Reviewing a minibinder against GrpE

An aspartate lies among the leucines, isoleucines and phenylalanines of a largely helical site on GrpE, the target of this 79-residue minibinder. Every structure and outcome below was computed by a predictive model, and none was confirmed by experiment.

Target: MTSQSNQKLTKKQLQEKIENLEKELNEKTKLAEERLNQLKYLQADFDNYRKNFEKEKEKIIELANENLIKELIIILDDFEIALQSIENEKNKEGLSLLHKKFFKILESHGLKRIETLGKKFDPYYHEVIKKEKSDKEDGIILEEIQPGYMLKSKVIRHSKVKVAENTGVKNG

Starting binder: DDEIFYPLMYFLFMLAEQAERQAEKGNNKEAKKIAKIILRILRVLEKLLAASGDSDEDLDEFLEEMGEFIRAFMRKLDR

This is the structural model for those sequences.
Amino acid sequence: MTSQSNQKLTKKQLQEKIENLEKELNEKTKLAEERLNQLKYLQADFDNYRKNFEKEKEKIIELANENLIKELIIILDDFEIALQSIENEKNKEGLSLLHKKFFKILESHGLKRIETLGKKFDPYYHEVIKKEKSDKEDGIILEEIQPGYMLKSKVIRHSKVKVAENTGVKNG
Amino acid sequence: DDEIFYPLMYFLFMLAEQAERQAEKGNNKEAKKIAKIILRILRVLEKLLAASGDSDEDLDEFLEEMGEFIRAFMRKLDR
């Protein structure tokens, strides 16, 4: 570019600038069209997936709900951990109410906490992880170490428990 | 699904505040533990949205951005 080219552009120089701008516009327009087509294909793929999924909706939703509820049980454990670490009484009260509301919603979908403390060990519902010598009857559950849950009529996580081992000796 | 989603969102925000407080105190291990819980909640929220059948692009984008923010926060704690 010469130092004098800016003072007066020739018709040829203006035509060349117009051609270059049109070329750049065409390239950007083509790229935009390609991206739009990609979005249209993605939308169509999603719509087809939704339609097929709706035909099997009940079965797939049941499997997803059980797997999802198993993950939500872990979140319930996380609530209890968080409640132990929070020192602010108002935040702790707020978290406690949130925890109760969350559990209530899960109950409305069929979740039940397994009755554990003070009950006799039942391998259908509970898993022994520790035995402790005691004057209580053999197999009485002394402590719920981890909550267990049922979904409708199915145990999805056993309660982890500590049970009594009767020594026959009075603890004095 | 909306009944579970919003309580989990609120729990997530409470945890994010707690993780930031722990990081400010220099308790990076605790902050990182809380951040891992947040990421677990985010994955559950994403699954809830997918299962609902009602797509919400703004919520999907928010959850992705939150996940990126939390992962960046965790990398900052690993120094």
């Amino acid at each position: 570019m010469t130092s004098q080219s800016n003072q007066k552009l020739t018709k040829k120089q203006l035509q060349e600038k117009i051609e270059n701008l049109e070329k750049e516009l065409n390239e950007k327009t083509k790229l935009a069209e390609e991206r739009l087509n990609q979005l249209k294909y993605l939308q169509a793929d999603f719509d087809n997936y939704r339609k097929n999924f709706e035909k099997e909706k009940e079965k797939i939703i049941e499997l997803a709900n059980e797997n999802l509820i198993k993950e939500l049980i872990i979140i319930l454990d996380d609530f209890e951990i968080a409640l132990q670490s929070i020192e602010n009484e108002k935040n702790k009260e707020g978290l406690s109410l949130l925890h109760k509301k969350f559990f209530k919603i899960l109950e409305s979908h069929g979740l039940k906490r397994i009755e554990t403390l003070g009950k006799k060990f039942d391998p259908y519902y509970h898993e022994v992880i520790k035995k402790e010598k005691s004057d209580k009857e053999d197999g009485i559950i002394l402590e719920e170490i981890q909550p267990g849950y049922m979904l409708k009529s199915k145990v999805i996580r056993h309660s982890k428990v500590k049970v009594a081992e009767n020594t026959g000796v009075k603890n004095g | 699904d909306d009944e579970i989603f919003y309580p989990l969102m609120y729990f997530l925000f409470m945890l994010a505040e707690q993780a930031e407080r722990q990081a400010e105190k220099g308790n990076n291990k605790e902050a990182k533990k809380i951040a891992k819980i947040i990421l677990r909640i985010l994955r559950v929220l994403e699954k809830l949205l997918a299962a609902s059948g009602d797509s919400d692009e703004d919520l999907d984008e928010f959850l992705e951005e939150m996940g990126e923010f939390i992962r960046a926060f965790m990398r900052k704690l690993d120094r």

Each design was compared with the baseline, the best sequence up to that point. Swapped residues are always the binder's, and the residues they touch are the target's.

The first design made p.Glu3Pro, p.Ile4Leu and p.Leu15Val in helix 1. Glu3 had rested on Ile105, Ile4 on Leu72, Phe102 and Ile105, and Leu15 lightly on Ala82. With these swaps, the binder was predicted to be weaker. Pro3 moved to Phe53 and Lys57, Leu4 to His109, and Val15 toward Phe79 and Leu98. The shift pulled binder Phe11 off Ile75, Asp78 and Ala82, a likely cost.

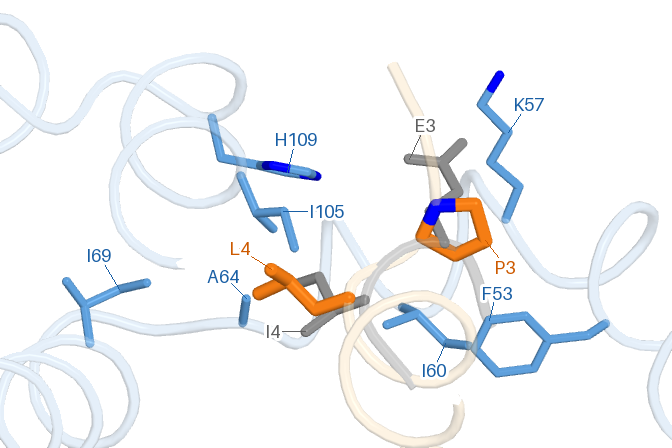
Swaps p.Ile4Leu and p.Glu3Pro near target Phe53, Lys57, Ile105 and His109, with old side chains gray, new ones orange and target residues blue. Dashes in these pictures mark polar contacts in a single prediction; the description keeps to bonds found in a majority of the models.

Design 2 paired p.Phe11Lys with p.Leu15Gln. Phe11 had nestled among Ile75, Asp78, Phe79, Ala82 and Leu95, while Leu15 grazed Ala82. This variant was expected to bind far less strongly, and could not be placed reliably. Burying a charge in that mostly nonpolar patch was probably costly.

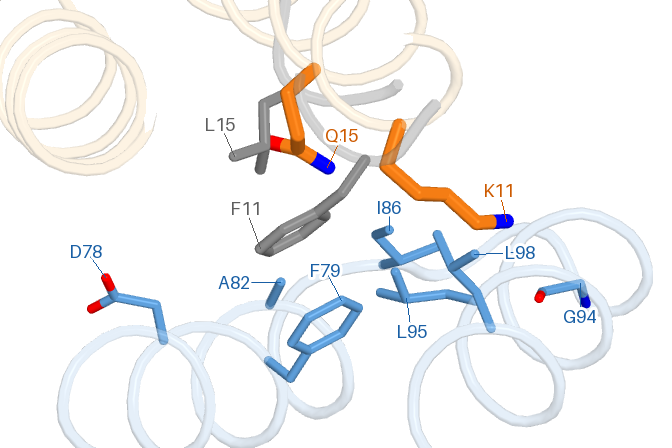
Swaps p.Phe11Lys and p.Leu15Gln, overlaid on the baseline pose, near target Asp78, Phe79, Ala82 and Leu95.

Design 3 brought p.Pro7Ile, p.Met14Phe and p.Gln18Leu. Pro7 had skimmed Leu98, Phe102 and Ile105, Met14 had lain on Asn91 and Leu95, and Gln18 had brushed Ser85 and Ile86. The predicted effect was favorable, and this became the baseline. Ile7 settled against Leu98, Lys101 and Phe102, Phe14 added Ile86, and Leu18 found no stable partner. Fuller nonpolar packing along helix 1 probably helped.

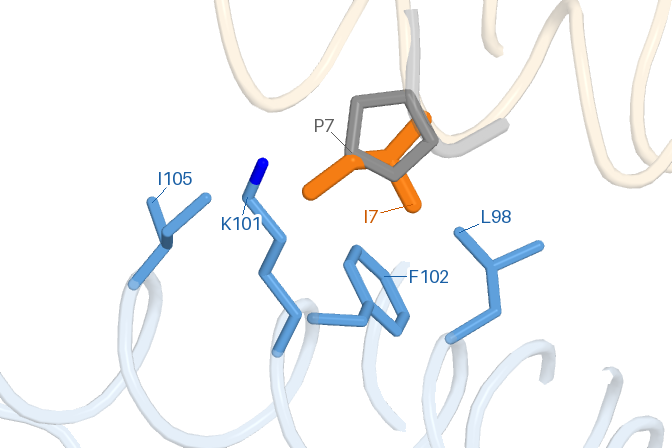
Swap p.Pro7Ile with target Leu98, Lys101, Phe102 and Ile105.

Design 4 made p.Arg40Glu and p.Arg43Met in helix 2. Arg40 had leaned on Ile74 and formed a salt bridge with Asp78, and Arg43 had paired with Glu71. Predicted affinity fell steeply, and no dependable pose emerged. Removing both positive charges and setting an acid opposite Asp78 plausibly turned attraction into repulsion.

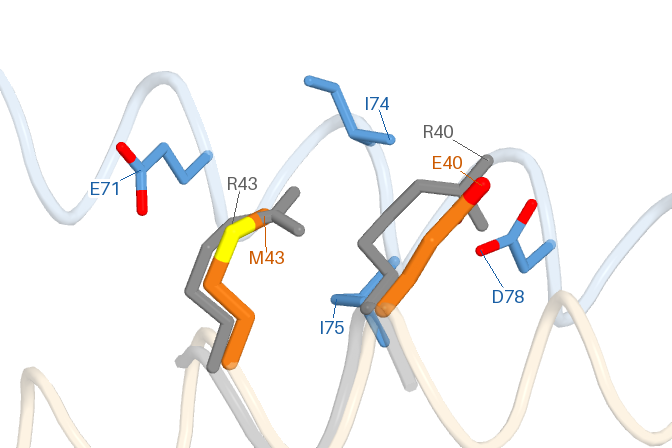
Swaps p.Arg40Glu and p.Arg43Met with target Glu71, Ile74 and Asp78.

Design 5 combined p.Tyr10Glu and p.Arg21Glu. Tyr10 had only grazed Leu98, and Arg21 had no lasting contact. Once these were introduced, the binder was modelled as tighter and became the baseline. Glu10 lay against Leu98 and Glu21 brushed Asn91, while a shift brought binder Ile4 onto Leu72 and Leu18 onto Ile86. Neither acid gained a salt bridge, so the benefit may have been indirect.

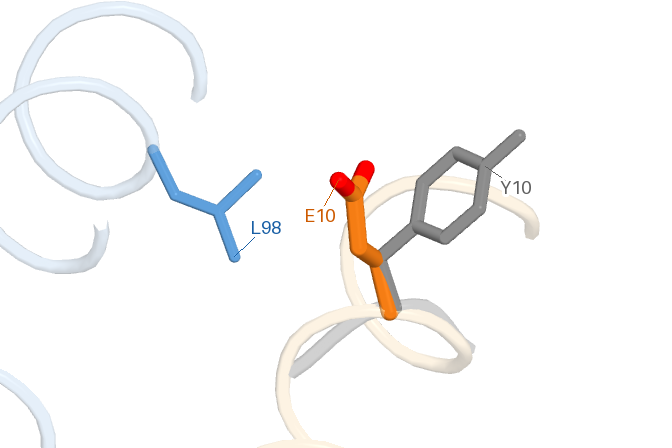
Swap p.Tyr10Glu beside target Leu98.

Design 6 carried p.Ile4Thr, p.Ile7Leu and p.Glu10Gln. Ile4 had touched Leu72 and Ile105, Ile7 had spanned Leu98, Lys101, Phe102 and Ile105, and Glu10 had met Leu98. The variant was predicted to bind much less strongly, with no trustworthy pose. Threonine's hydroxyl may have suited the oily surroundings of position 4 poorly, though that swap was not isolated.

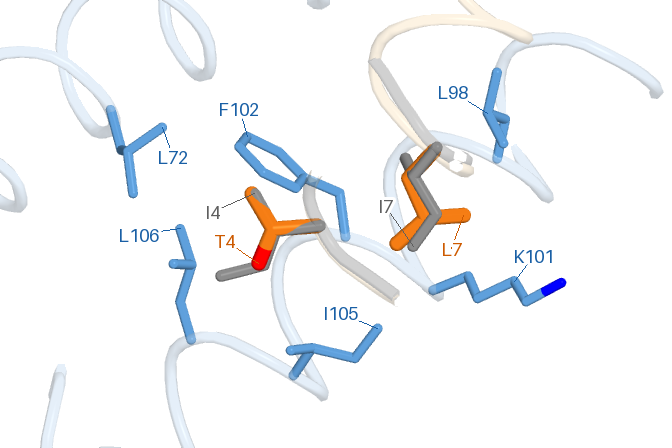
Swaps p.Ile7Leu and p.Ile4Thr, overlaid on the baseline pose, near target Leu72, Leu98, Phe102 and Ile105.

Design 7 joined p.Ile4Val, p.Arg40Glu and p.Val44Asp. Ile4 had contacted Leu72 and Ile105, Arg40 had engaged Ile74 and Asp78, and Val44 had covered Ile75. The computed effect was strongly unfavorable, and the binder's position was left uncertain. Acids facing Asp78 and the nonpolar Ile75 were likelier causes than the modest trimming at position 4.

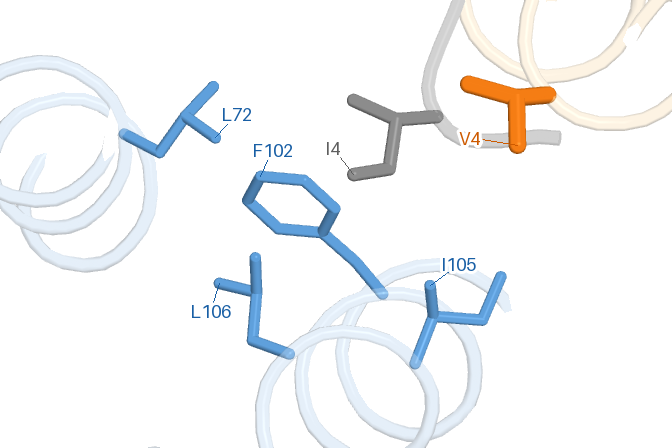
Swap p.Ile4Val, overlaid on the baseline pose, near target Leu72, Phe102 and Ile105.

Design 8 made p.Lys33Phe and p.Leu48Gln at opposite ends of helix 2, where Lys33 had skimmed Ile81 and Leu48 had rested on Leu68. Expected affinity declined sharply. Phe33 reached Ile81 and Ala82, but Gln48 let go of Leu68, and binder Ile4, Ile7 and Phe11 each lost a partner. Either the added bulk or the lost nonpolar contact could have displaced the binder.

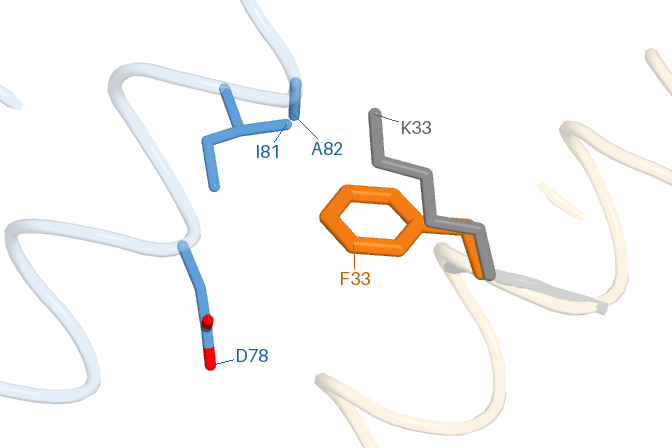
Swap p.Lys33Phe with target Asp78, Ile81 and Ala82.

Design 9 comprised p.Glu10Asp, p.Phe11Leu and p.Arg40Lys. Glu10 had lain on Leu98, Phe11 in the patch around Phe79, and Arg40 against Ile74 and Asp78. With these in place, the prediction was a far weaker binder. Asp10 paired with Arg50, Leu11 slid toward Leu98 and Phe102, and Lys40 kept Asp78 but lost Ile74. Preserving each residue's chemical class was not enough, suggesting that shape mattered too.

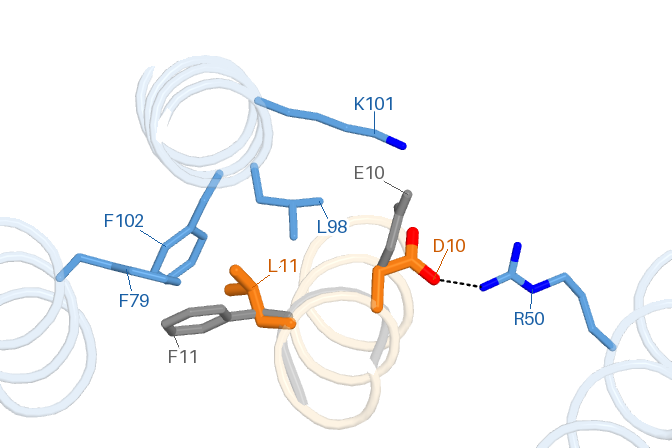
Swaps p.Phe11Leu and p.Glu10Asp with target Arg50, Phe79, Leu98 and Phe102.

Design 10 introduced p.Asp1Met, p.Ile41Val and p.Ala51Ile. Asp1, at the binder's tip, and Ala51 in helix 2 had no regular partners, and Ile41 had grazed Ile75. The variant was predicted to bind more strongly and became the baseline. Met1 brushed Leu68 and His109, Ile51 brushed Leu68, and Val41 still grazed Ile75. Binder Ile4 regained Phe102, while Phe14 traded Ile86 for Gly94 and Leu98. Nonpolar cover near Leu68 may have helped, although those contacts were light.

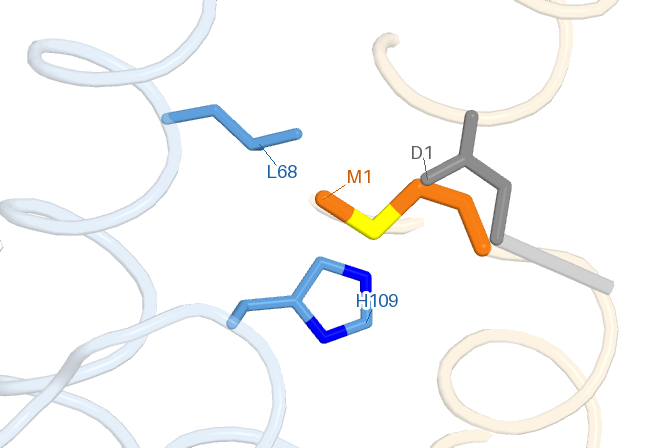
Swap p.Asp1Met with target Leu68 and His109.

Design 11 held p.Glu3Asp, p.Arg40Leu and p.Val44Leu. Glu3 had touched Ile105, Arg40 had contacted Ile74, Ile75 and Asp78, and Val44 had met Ile75. The modelled effect was very unfavorable. Asp3 hydrogen-bonded to His109, Leu40 lay on Ile75 and Phe79, and Leu44 added Leu72. These gains apparently could not offset losing the Asp78 salt bridge and binder Ile4's hold on Phe102 and Ile105.

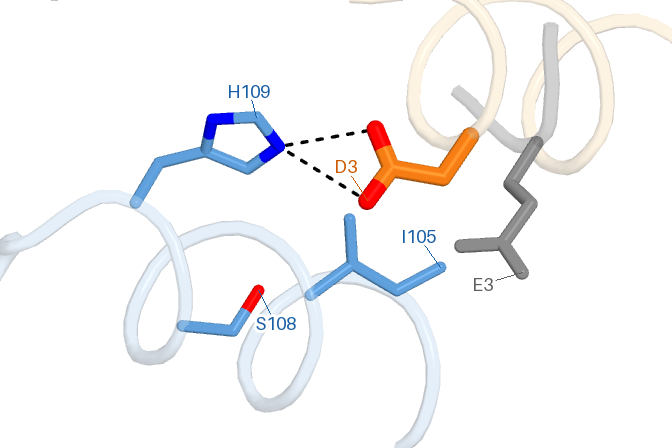
Swap p.Glu3Asp with target Ile105, Ser108 and His109.

Design 12 paired p.Phe14Leu with p.Arg40Ala. Phe14 had covered Asn91, Gly94, Leu95 and Leu98, and Arg40 had held Ile74, Ile75 and Asp78. Predicted affinity dropped far below the baseline. Leu14 only skimmed Leu98, and Ala40 scarcely reached Ile75 and Asp78. Both side chains were probably too short, and alanine offered no charge.

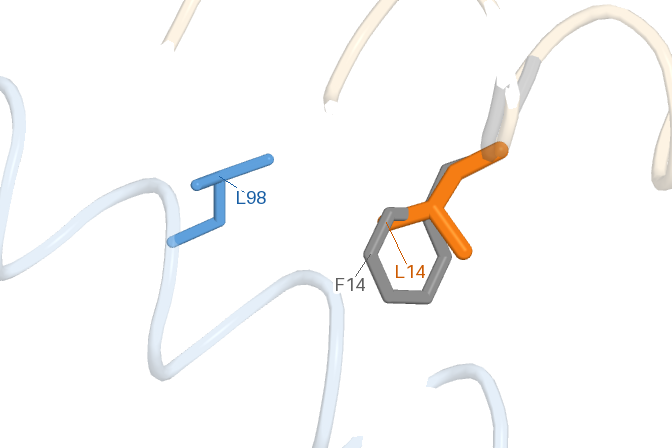
Swap p.Phe14Leu beside target Leu98.

Design 13 made p.Ile7Val, p.Glu10Arg and p.Glu30Phe. Ile7 had touched Leu98, Lys101 and Phe102, Glu10 had met Leu98, and Glu30 in helix 2 had hydrogen-bonded to Ser85. After these swaps, the binder was predicted to be neither tighter nor weaker, so the baseline stayed. Val7 and Arg10 kept the same partners, and Phe30 lay on Ile81 and Ser85. Position 10 seemingly did not depend on a negative charge.

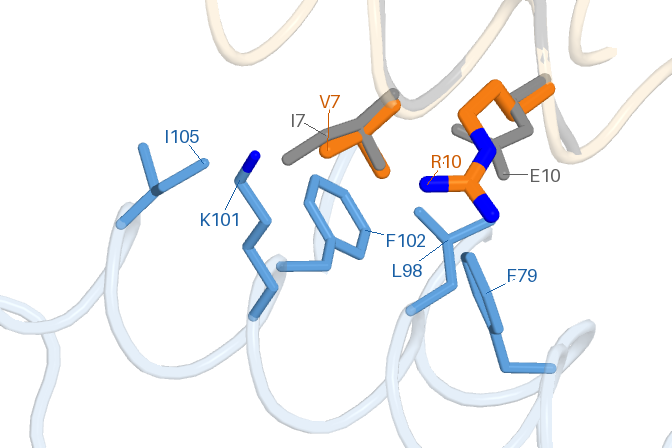
Swaps p.Ile7Val and p.Glu10Arg with target Leu98, Lys101 and Phe102.

Design 14 combined p.Leu15Ala, p.Ile37Leu and p.Leu48Ala. Leu15 had grazed Ala82, Ile37 had lain on Asp78 and Ile81, and Leu48 on Leu68. This variant was expected to bind far less strongly. Ala15 lost contact, Leu37 kept only Asp78, and Ala48 still met Leu68. Binder Phe11 slipped off Ile75 and Asp78, perhaps because the packing around it had changed.

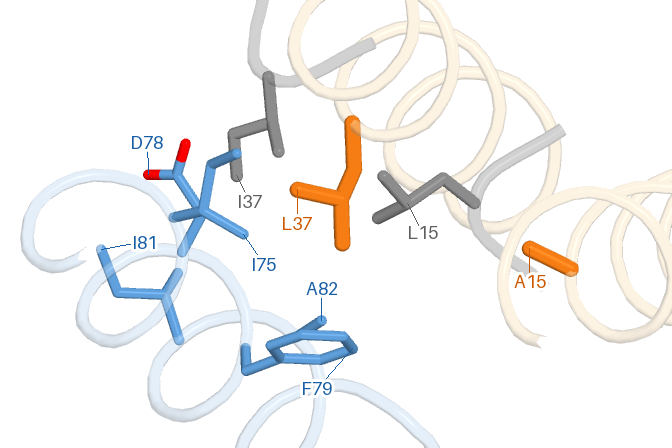
Swaps p.Ile37Leu and p.Leu15Ala with target Asp78, Ile81 and Ala82.

Design 15 brought p.Ile7Leu, p.Phe14Tyr and p.Leu18Ala. Ile7 had contacted Leu98, Lys101 and Phe102, Phe14 the stretch from Asn91 to Leu98, and Leu18 had covered Ala82, Ser85 and Ile86. The predicted effect was about neutral, and the baseline stood. Leu7 added Phe79, Tyr14 kept the ring's partners, and Ala18 retained only Ile86. New hydrogen bonds to Asn91 and the Ser85 backbone may have offset the lost packing.

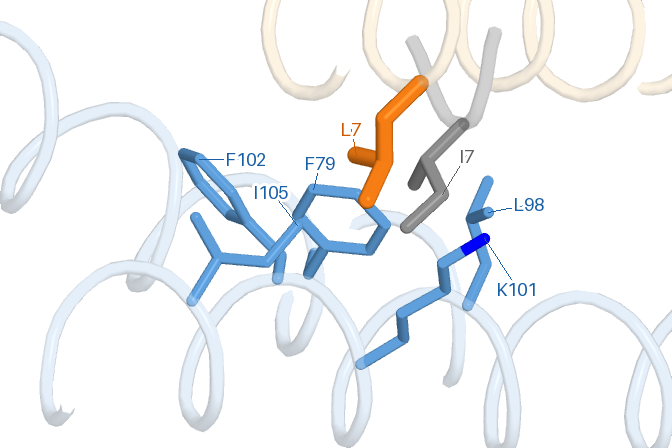
Swap p.Ile7Leu with target Phe79, Leu98, Lys101 and Phe102.

Design 10 was the best overall, with a confidently modelled interface and predicted binding far stronger than the start. It kept p.Pro7Ile, p.Met14Phe, p.Gln18Leu, p.Tyr10Glu, p.Arg21Glu, p.Asp1Met, p.Ile41Val and p.Ala51Ile.

Final binder: MDEIFYILMEFLFFLAELAEEQAEKGNNKEAKKIAKIILRVLRVLEKLLAISGDSDEDLDEFLEEMGEFIRAFMRKLDR

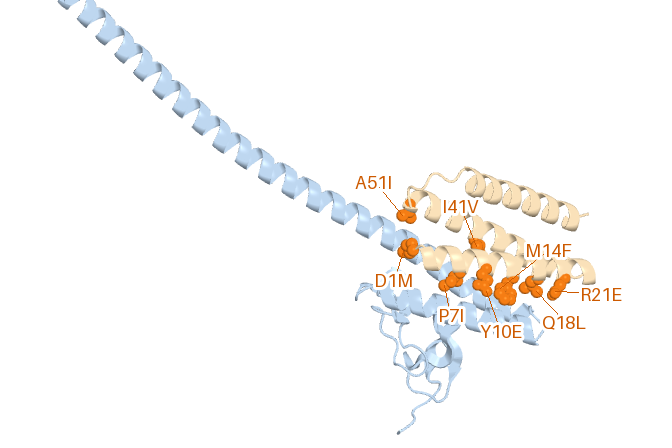
The final complex, with the target pale blue, the binder pale orange and side chains that differ from the start as orange spheres.

Because swaps always came in groups, every preference for a single position is an inference. On binder helix 1, the predictions favored phenylalanine at 11 against target Ile75, Phe79 and Leu95, an aromatic ring at 14 over Gly94 and Leu95, and isoleucine at 4 against Leu72, Phe102 and Ile105. Position 7 accepted isoleucine, valine or leucine beside target Leu98 and Phe102, and position 10 accepted either charge.

On helix 2, the predictions favored arginine at 40 for target Asp78, and every design that replaced it fared far worse, even with lysine. They also favored keeping positive charge near target Glu71 and nonpolar side chains at binder 37, 44 and 48, along target Ile81, Ile75 and Leu68. They argued against acids facing Asp78, polar groups on the nonpolar patches, and smaller side chains in place of the rings at 11 and 14.